# Recognition of YyaT by a helical minibinder

The starting design is a 93-residue helical minibinder that lays its third helix against YyaT, an uncharacterized protein from Bacillus subtilis. All structures and outcomes described here are computed predictions, not experimental measurements.

Target sequence: MNIKRITTEADLHEALKIRRGVFIEEQHVSEADEFDEFDTLQEQCQHILVYHENQPVGTGRARIVGHTAKLERICILKPYRKYGLGKIIVSGLEEIMKEKGLTSYKLHGQTQAAGFYQKLGYQISSQEFMEDGIPHVLMTKEISRNIT

Starting binder: SREEARRVRRKAREHLAALKRYSRRAKRALEEFEYRELKRKLLGDFRRFQRRAREFERLGKLVANDKEYDKLWYFYIMTLASVKGILRAIADN

Predicted complex (target, then binder):
């Protein structure tokens, strides 16, 4: 099993530790900015873990903003970035939100990673802006509704 | 050392307890629609609790891989996240 939807506090704890390692320790985002009210198991906030050889090594979060799914906090521990796990995270979050009926998707992608998201069907939808000291662009995607 | 780990865990519990008391005050203020000055005080107090999150990182380095400490860190972070949402709702009113 490469991916797991987080439904327990133990798994959310693992996800937050991964984000601490990547965003706070590696990228130097402040603790005050990294963790927020969307770090919750309530239905409007969805989290996943991704595994490599049975170890949790990556995570991502999606939340509902109006009629749009916002994907955020996508990260993978540095030694594990060569295994294509980023696509698995993005696709997993999209699948969860598609099941909830959402067709519009957005994220703030680091500018240097825009090509990765474009290969996954996202389009650049803004000029570059700074977030947490790193250049970003708004990226958006439309996905067909589930057929009942 | 065991004594150092006990001291670190005790300090972490004290910080968590203080934040929990503050969280109850903030929730009550949201429900009662209190004065502008109380809102300002709550926001100021919140910044102190945010700074204590950095102290949790420092303390964690002293007890590396202590599972009880990791749980205290998790609860502190989750409580802080919950209060941030409450304060945002207060500021919007």
């Amino acid at each position: 099993m490469n991916i797991k939807r987080i439904t327990t506090e133990a798994d959310l704890h693992e996800a937050l530790k991964i984000r601490r390692g990547v965003f706070i320790e590696e990228q130097h985002v402040s603790e005050a900015d990294e963790f927020d009210e969307f770090d919750t198991l309530q239905e409007q906030c969805q989290h996943i873990l991704v595994y490599h050889e049975n170890q949790p090594v990556g995570t991502g979060r999606a939340r509902i903003v109006g009629h749009t799914a916002k994907l955020e906090r996508i990260c993978i521990l540095k030694p594990y970035r060569k295994y294509g796990l980023g696509k698995i995270i993005v696709s997993g979050l999209e699948e969860i939100m598609k099941e909830k009926g959402l067709t519009s998707y957005k994220l703030h992608g680091q500018t240097q990673a825009a090509g990765f998201y474009q290969k996954l069907g996202y389009q650049i939808s803004s000029q570059e802006f700074m977030e947490d000291g790193i250049p970003h662009v708004l990226m958006t995607k439309e996905i067909s509704r589930n057929i009942t | 050392s065991r004594e150092e780990a006990r001291r670190v865990r005790r300090k972490a519990r004290e910080h968590l307890a203080a934040l929990k008391r503050y969280s109850r005050r903030a929730k009550r203020a949201l429900e009662e629609f209190e004065y502008r000055e109380l809102k300002r005080k709550l926001l100021g107090d919140f910044r102190r609790f945010q700074r204590r999150a950095r102290e949790f990182e420092r303390l964690g380095k002293l007890v590396a891989n202590d599972k009880e400490y990791d749980k205290l860190w998790y609860f502190y972070i989750m409580t802080l996240a919950s209060v941030k949402g409450i304060l945002r709702a207060i500021a919007d009113n």

Residues belong to the binder unless marked as the target's. W73, Y74, I77 and M78 cover a patch built around target L12, L16 and F35, while D70 makes a backbone hydrogen bond with target H13. Farther along, A81 and K84 meet an acidic target loop, and R88 forms a salt bridge with target E37. On helix 2, Q50 touches target A32, and E57 lies near the like charges of target E25 and E31.

Each variant is built from and compared with the reference, the best design so far.

## 1. Y74W and A81K

Both swaps enlarge helix 3 residues: Y74 rests on target E9, L12, H13 and L16, and A81 on target D36. The variant's predicted binding underperforms the reference. It has no reliable placement on the target. Crowding is plausible, but neither swap can be singled out.

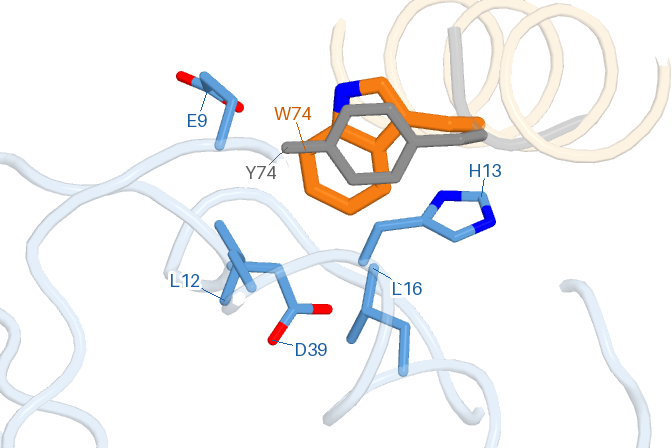
Y74W, with the old side chain in gray, the new one in orange, and target E9, L12, H13, L16 and D39 in blue. Each close-up shows one of several predicted models, with close polar atoms joined by dashes; the text counts only contacts that most of the models share.

## 2. M78Q

M78, on helix 3, lies against target L12 and D39. Applied to the reference, M78Q is predicted to be binding-neutral and is not kept. Glutamine only grazes target E9, L12, L16 and D39. Elsewhere, gains such as a hydrogen bond from R54 to target S30 may offset some lost aromatic packing.

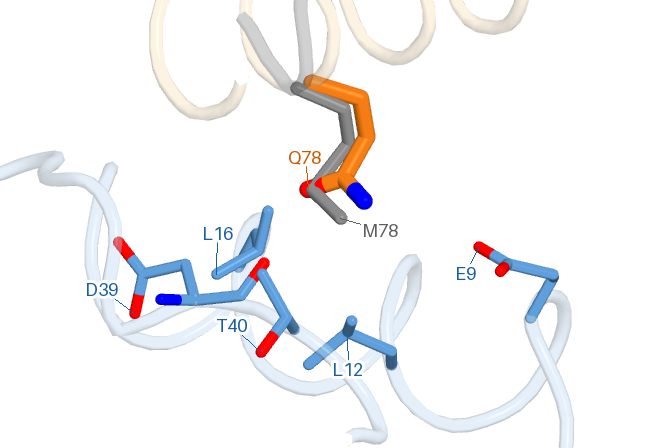
M78Q beside target E9, L12, L16, D39 and T40.

## 3. K11E, Q50E and M78Q

K11 on helix 1 has no steady partner, Q50 touches target A32, and M78 meets target L12 and D39. With these swaps in place, the binder is expected to underperform the reference. No dependable pose emerges. Since M78Q alone is neutral, suspicion falls on the added negative charge, which the acidic target surface may repel.

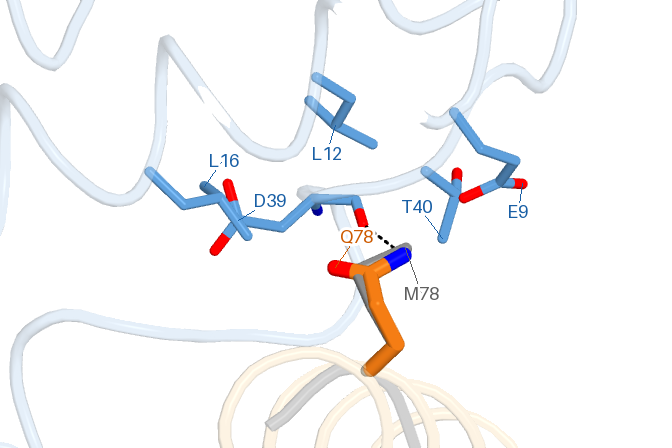
The M78Q swap of this variant, with target E9, L12, L16, D39 and T40.

## 4. M78S and L80K

Serine replaces the methionine contacting target L12 and D39, and lysine replaces L80, a helix 3 residue without a steady partner. In the prediction, this variant looks like an improvement, and it becomes the reference.

The binder shifts. S78 merely brushes target E9, H13 and D39, and K80 has no lasting contact. R52 gains a salt bridge to target E9, W73 reaches target E31 and Y74 reaches target K17, while D70 loses its backbone bond with target H13. The added positive charge may help, though this comparison cannot separate the swaps.

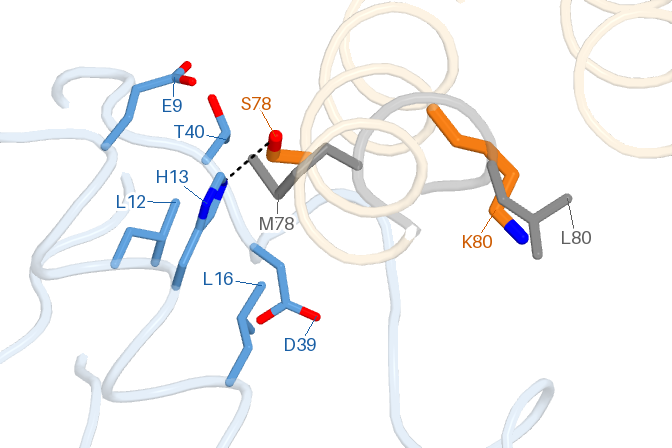
M78S and L80K, with target E9, L12, H13, L16, D39 and T40.

## 5. R52H, Y74Q and G85R

R52 on helix 2 pairs with target E9. On helix 3, Y74 covers target H13, L16 and K17, and G85 skims target E37. For these swaps, binding is expected to fall sharply. The binder finds no convincing pose. A lost salt bridge, a lost ring and new bulk at the glycine could each contribute.

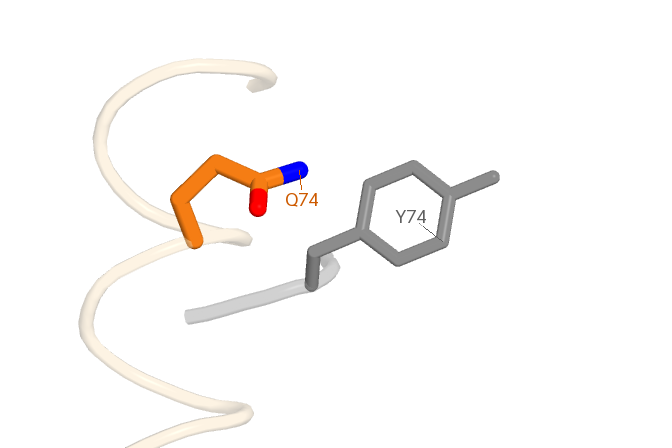
Y74Q, with the old binder laid onto the new pose and no target residue near enough to draw.

## 6. S78Q

S78 makes only glancing contact with target E9, H13 and D39. The S78Q variant is predicted to be a far better binder than the reference, and replaces it.

Q78 hydrogen-bonds to the backbone of target D39, probably spanning a gap too wide for serine. D70 gains hydrogen bonds to target H13 and a salt bridge to target K17, while R52 releases target E9. In this design K80 also pairs with target E31. Only L80K distinguishes it from the neutral variant 2, suggesting that the lysine matters too.

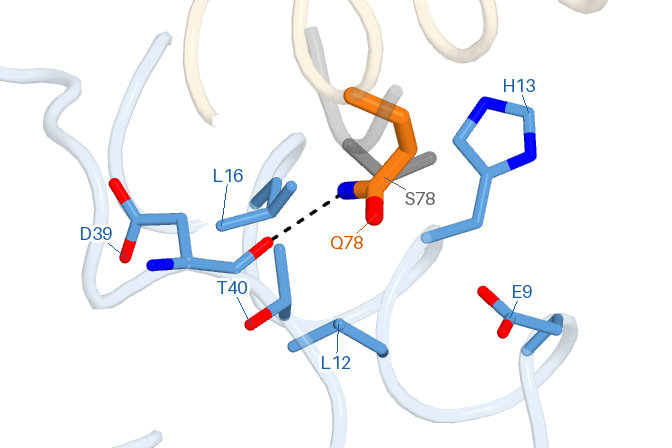
S78Q among target E9, L12, H13, L16, D39 and T40.

## 7. A18V and G44E

Neither A18 on helix 1 nor G44 on helix 2 touches the target steadily. The variant's computed binding parallels the reference, which stays. Both new side chains remain out of contact, and a new hydrogen bond from Y74 to the backbone of target E9 brings no evident benefit.

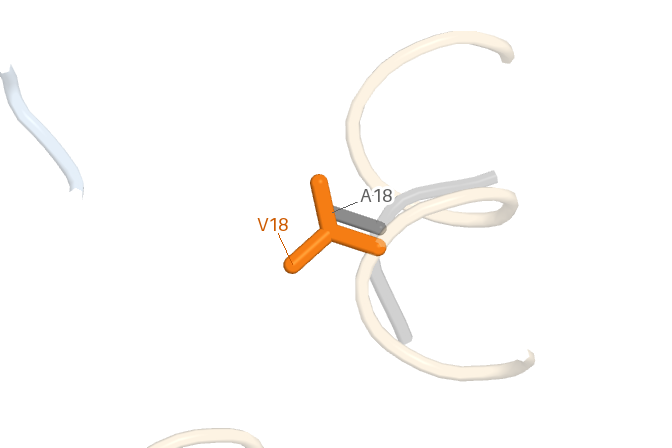
A18V, with no target residue close enough to show.

## 8. A91E

A91, near the end of helix 3, has no regular target contact. Applied to the reference, A91E strongly disfavors predicted binding. E91 finds no partner either, yet D70 loses a hydrogen bond to target H13 and its salt bridge to target K17, and R88 leaves target F38. Local contacts do not explain this, although longer-range repulsion from the acidic target might.

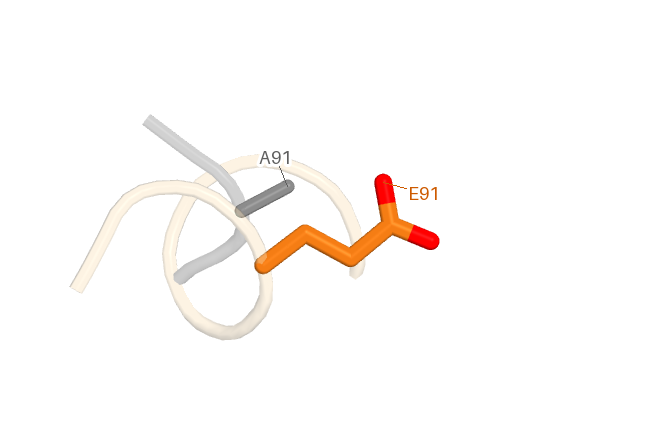
A91E, with no target residue within drawing range.

## 9. R6E, R48E and K80L

R6 on helix 1 and R48 on helix 2 lack steady contacts, whereas K80 forms a salt bridge with target E31. With these swaps in place, the binder is predicted to fall far below the reference. Its position becomes uncertain. Every swap makes the binder more negative, which may compound the loss of the bridge.

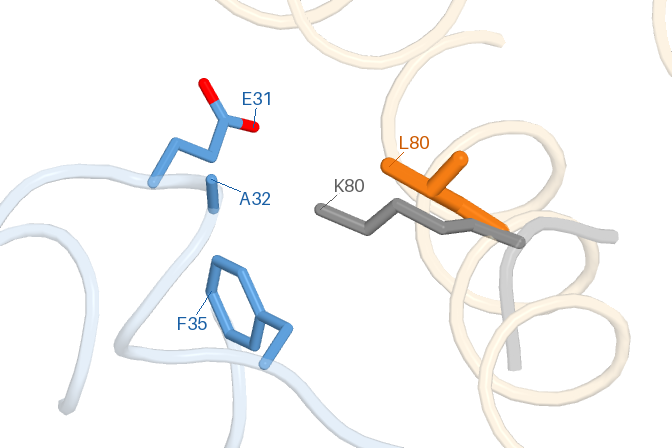
K80L beside target E31, A32 and F35.

## 10. H15Q, A18V and D92E

H15 on helix 1 grazes target E31, while A18 and, near the chain's end, D92 have no steady partners. As modelled, this variant looks like a wash and is set aside. Q15 still only grazes target E31, and V18 and E92 stay clear. Gains at Y74 and I77 may balance losses at W73 and K84.

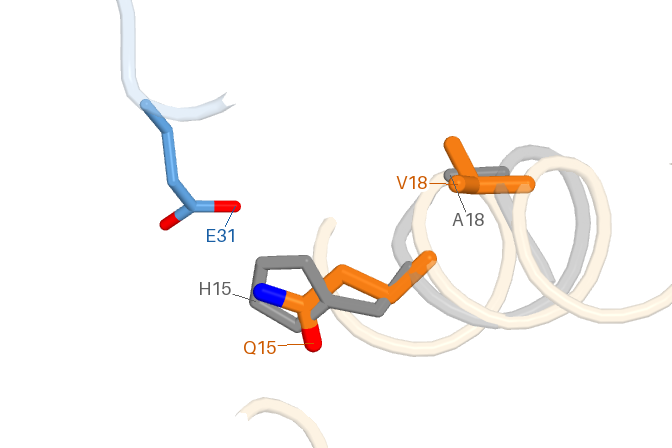
H15Q and A18V, with target E31.

## 11. H15Y, D70F and R88W

H15 brushes target E31, D70 bonds to target H13 and K17, and R88 pairs with target E37 while resting on target F38. For these aromatic swaps, binding is expected to drop steeply. No trustworthy pose remains. Removing polar anchors at both ends of helix 3 is a likely cause, although the individual costs are unknown.

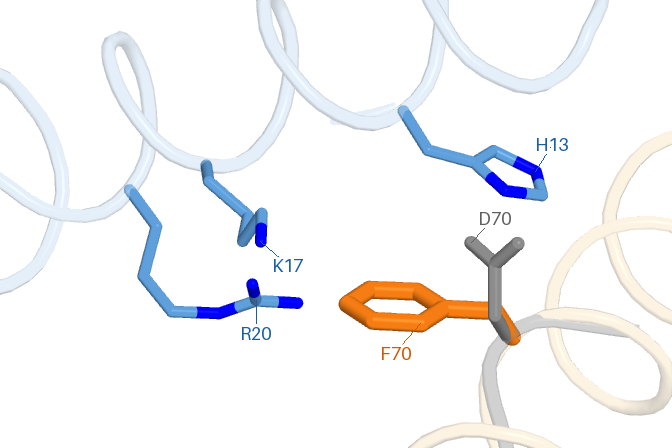
D70F with target H13, K17 and R20, the old binder laid onto the new pose.

## 12. A18V and K80L

A18 has no steady contact, and K80 pairs with target E31. This variant is predicted to be a far worse binder than the reference. It lacks a well-defined pose. Because A18V is tolerated in variants 7 and 10, losing the lysine is the likelier cause.

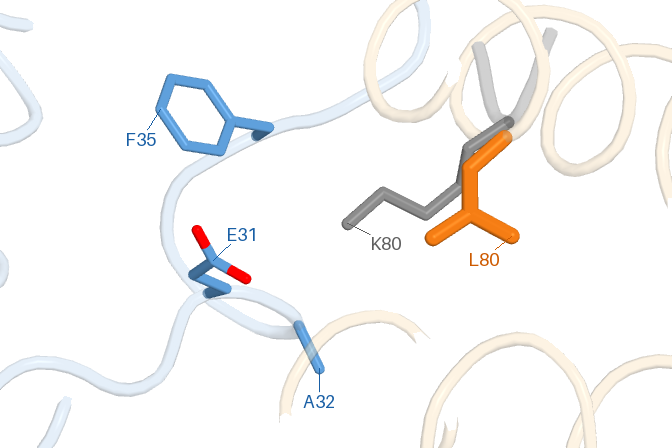
The K80L swap of this variant, with target E31, A32 and F35.

## 13. K71N

K71, on helix 3, lightly touches target H13. The K71N variant's predicted binding parallels the reference, and the swap is not retained. Asparagine keeps the same faint contact, so this peripheral position apparently does not need its positive charge.

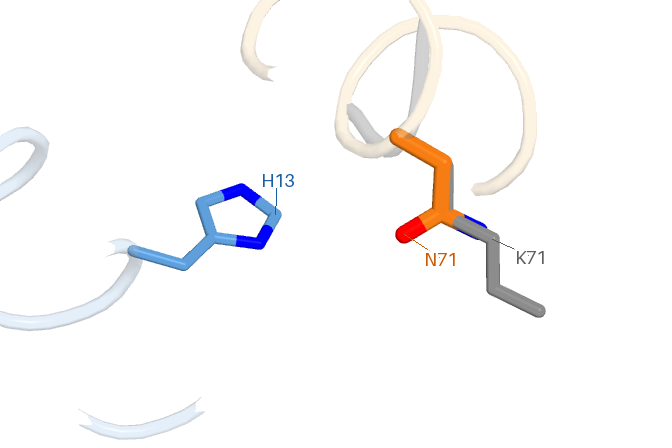
K71N beside target H13.

## 14. H15Q, Y35N and K80L

H15 skims target E31, Y35 sits in a binder loop without steady target contact, and K80 bridges to target E31. Applied to the reference, these swaps favor predicted binding, and all are carried forward.

Q15 now hydrogen-bonds to target E31, while L80 settles against target A32 and F35. Glutamine may take over the lysine's polar role, letting leucine serve as a nonpolar contact. That would fit variants 9 and 12, which remove K80 without supplying Q15, and variant 10, where Q15 adds little beside K80. A contribution from N35 cannot be excluded, though it has no steady partner.

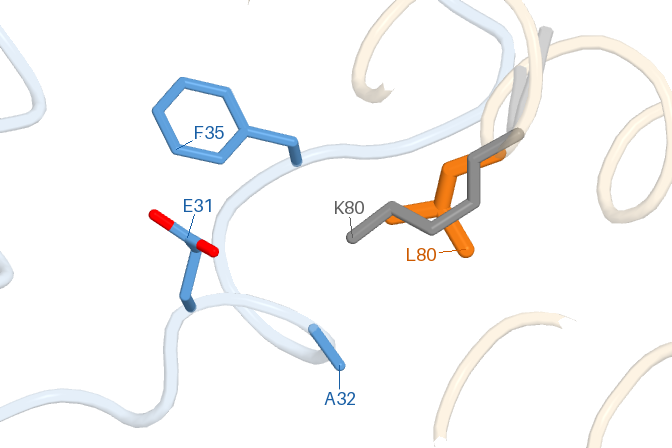
K80L shown with target E31, A32 and F35.

## 15. Q78R

Q78 hydrogen-bonds to the backbone of target D39. For Q78R, binding is expected to fall. Arginine keeps that bond, adds a salt bridge to target E9 and touches target L12. However, L80 loses target A32 and F35, and A81 loses target E37. Accommodating the longer side chain seems to cost more packing than its new contacts repay.

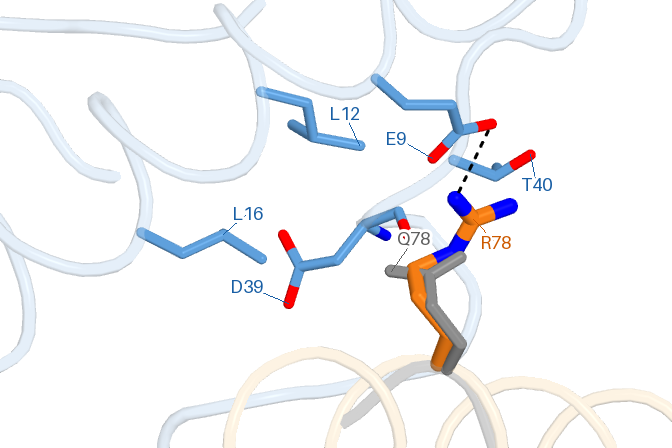
Q78R with target E9, L12, L16, D39 and T40.

## 16. W73L and A81H

W73 spreads over target H13, L16, K17, R20 and F35 and hydrogen-bonds to target E31, while A81 rests on target E37. In the prediction, this variant looks like a large step backward. It cannot be placed with confidence. Leucine offers less surface and no side-chain hydrogen bond, and histidine may crowd the target loop, so either swap could be responsible.

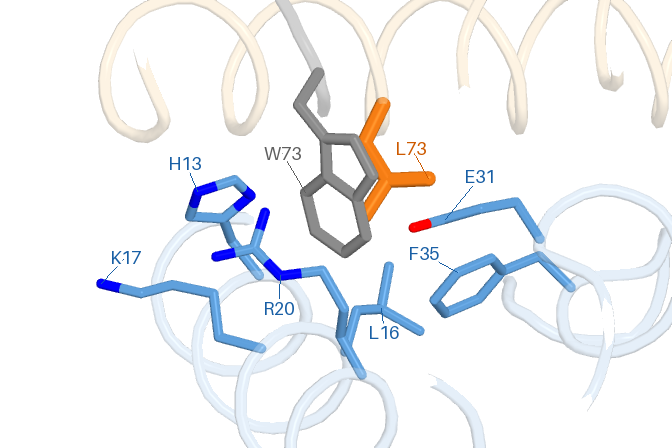
W73L among target H13, L16, K17, R20, E31 and F35.

## 17. W73D

Aspartate replaces the same tryptophan, which reaches from target H13 to target F35. The W73D variant is predicted to be a worse binder than the reference. D73 hydrogen-bonds to target H13 and pairs with target R20, but sits near the like charge of target E31, and D70 loses its bonds to target H13. The new polar contacts apparently cannot replace the ring's broad packing.

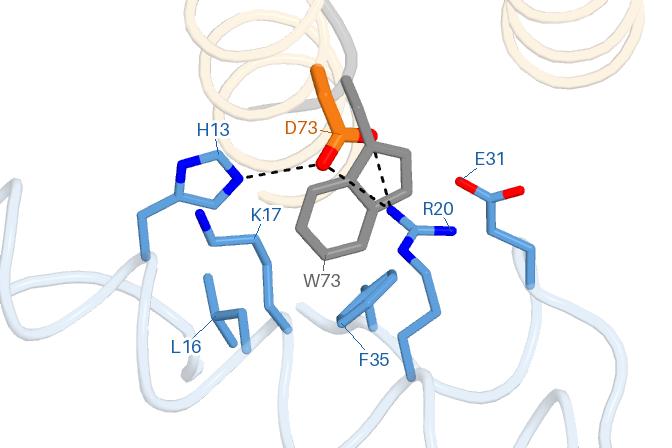
W73D among target H13, L16, K17, R20, E31 and F35.

## 18. A18F

In the current reference, A18 just reaches target A32. The A18F variant's modelled binding parallels the reference, which is retained. F18 rests against target A32, but L80 loses target A32 and F35, and Y76 loses target E31. One patch of packing seems to be traded for another.

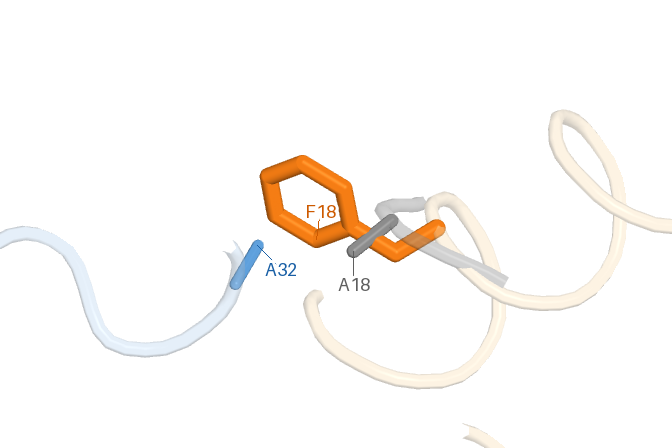
A18F beside target A32.

## The resulting design

The best design overall is variant 14, with a confidently modelled interface and far better predicted binding than the start. Its net swaps are H15Q, Y35N and M78Q, since position 80 returns to leucine.

Final binder: SREEARRVRRKAREQLAALKRYSRRAKRALEEFENRELKRKLLGDFRRFQRRAREFERLGKLVANDKEYDKLWYFYIQTLASVKGILRAIADN

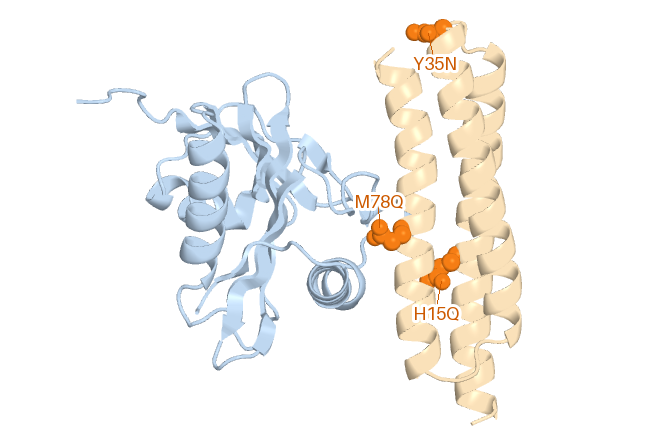
The final complex, with the target in pale blue, the binder in pale orange and side chains that differ from the start as orange spheres.

## What YyaT asks of a binder

The predictions favor a helix with a nonpolar centre and polar anchors. W73, Y74 and I77 cover the patch around target L12, L16 and F35, with the clearest evidence for a large ring at 73. At the ends, acidic D70 meets target H13 and K17, and basic R88 meets target E37, although neither is tested alone. Between them, Q78 and K84 hydrogen-bond to the target backbone. At 78, glutamine is favored over serine or arginine, but only matches methionine in the starting design.

The better-scoring designs also give target E31 a polar partner: either K80, or Q15 with L80 packed nearby, an arrangement seen together with N35.

The predictions disfavor removing K80 without a substitute and, usually, adding negative charge, although G44E and K71N are tolerated. Variants that replace Y74 or enlarge A81 or G85 also fare poorly, always in combination with other swaps. Finally, a new salt bridge brings no predicted gain when, as with R78 or D73, it comes at the expense of existing packing.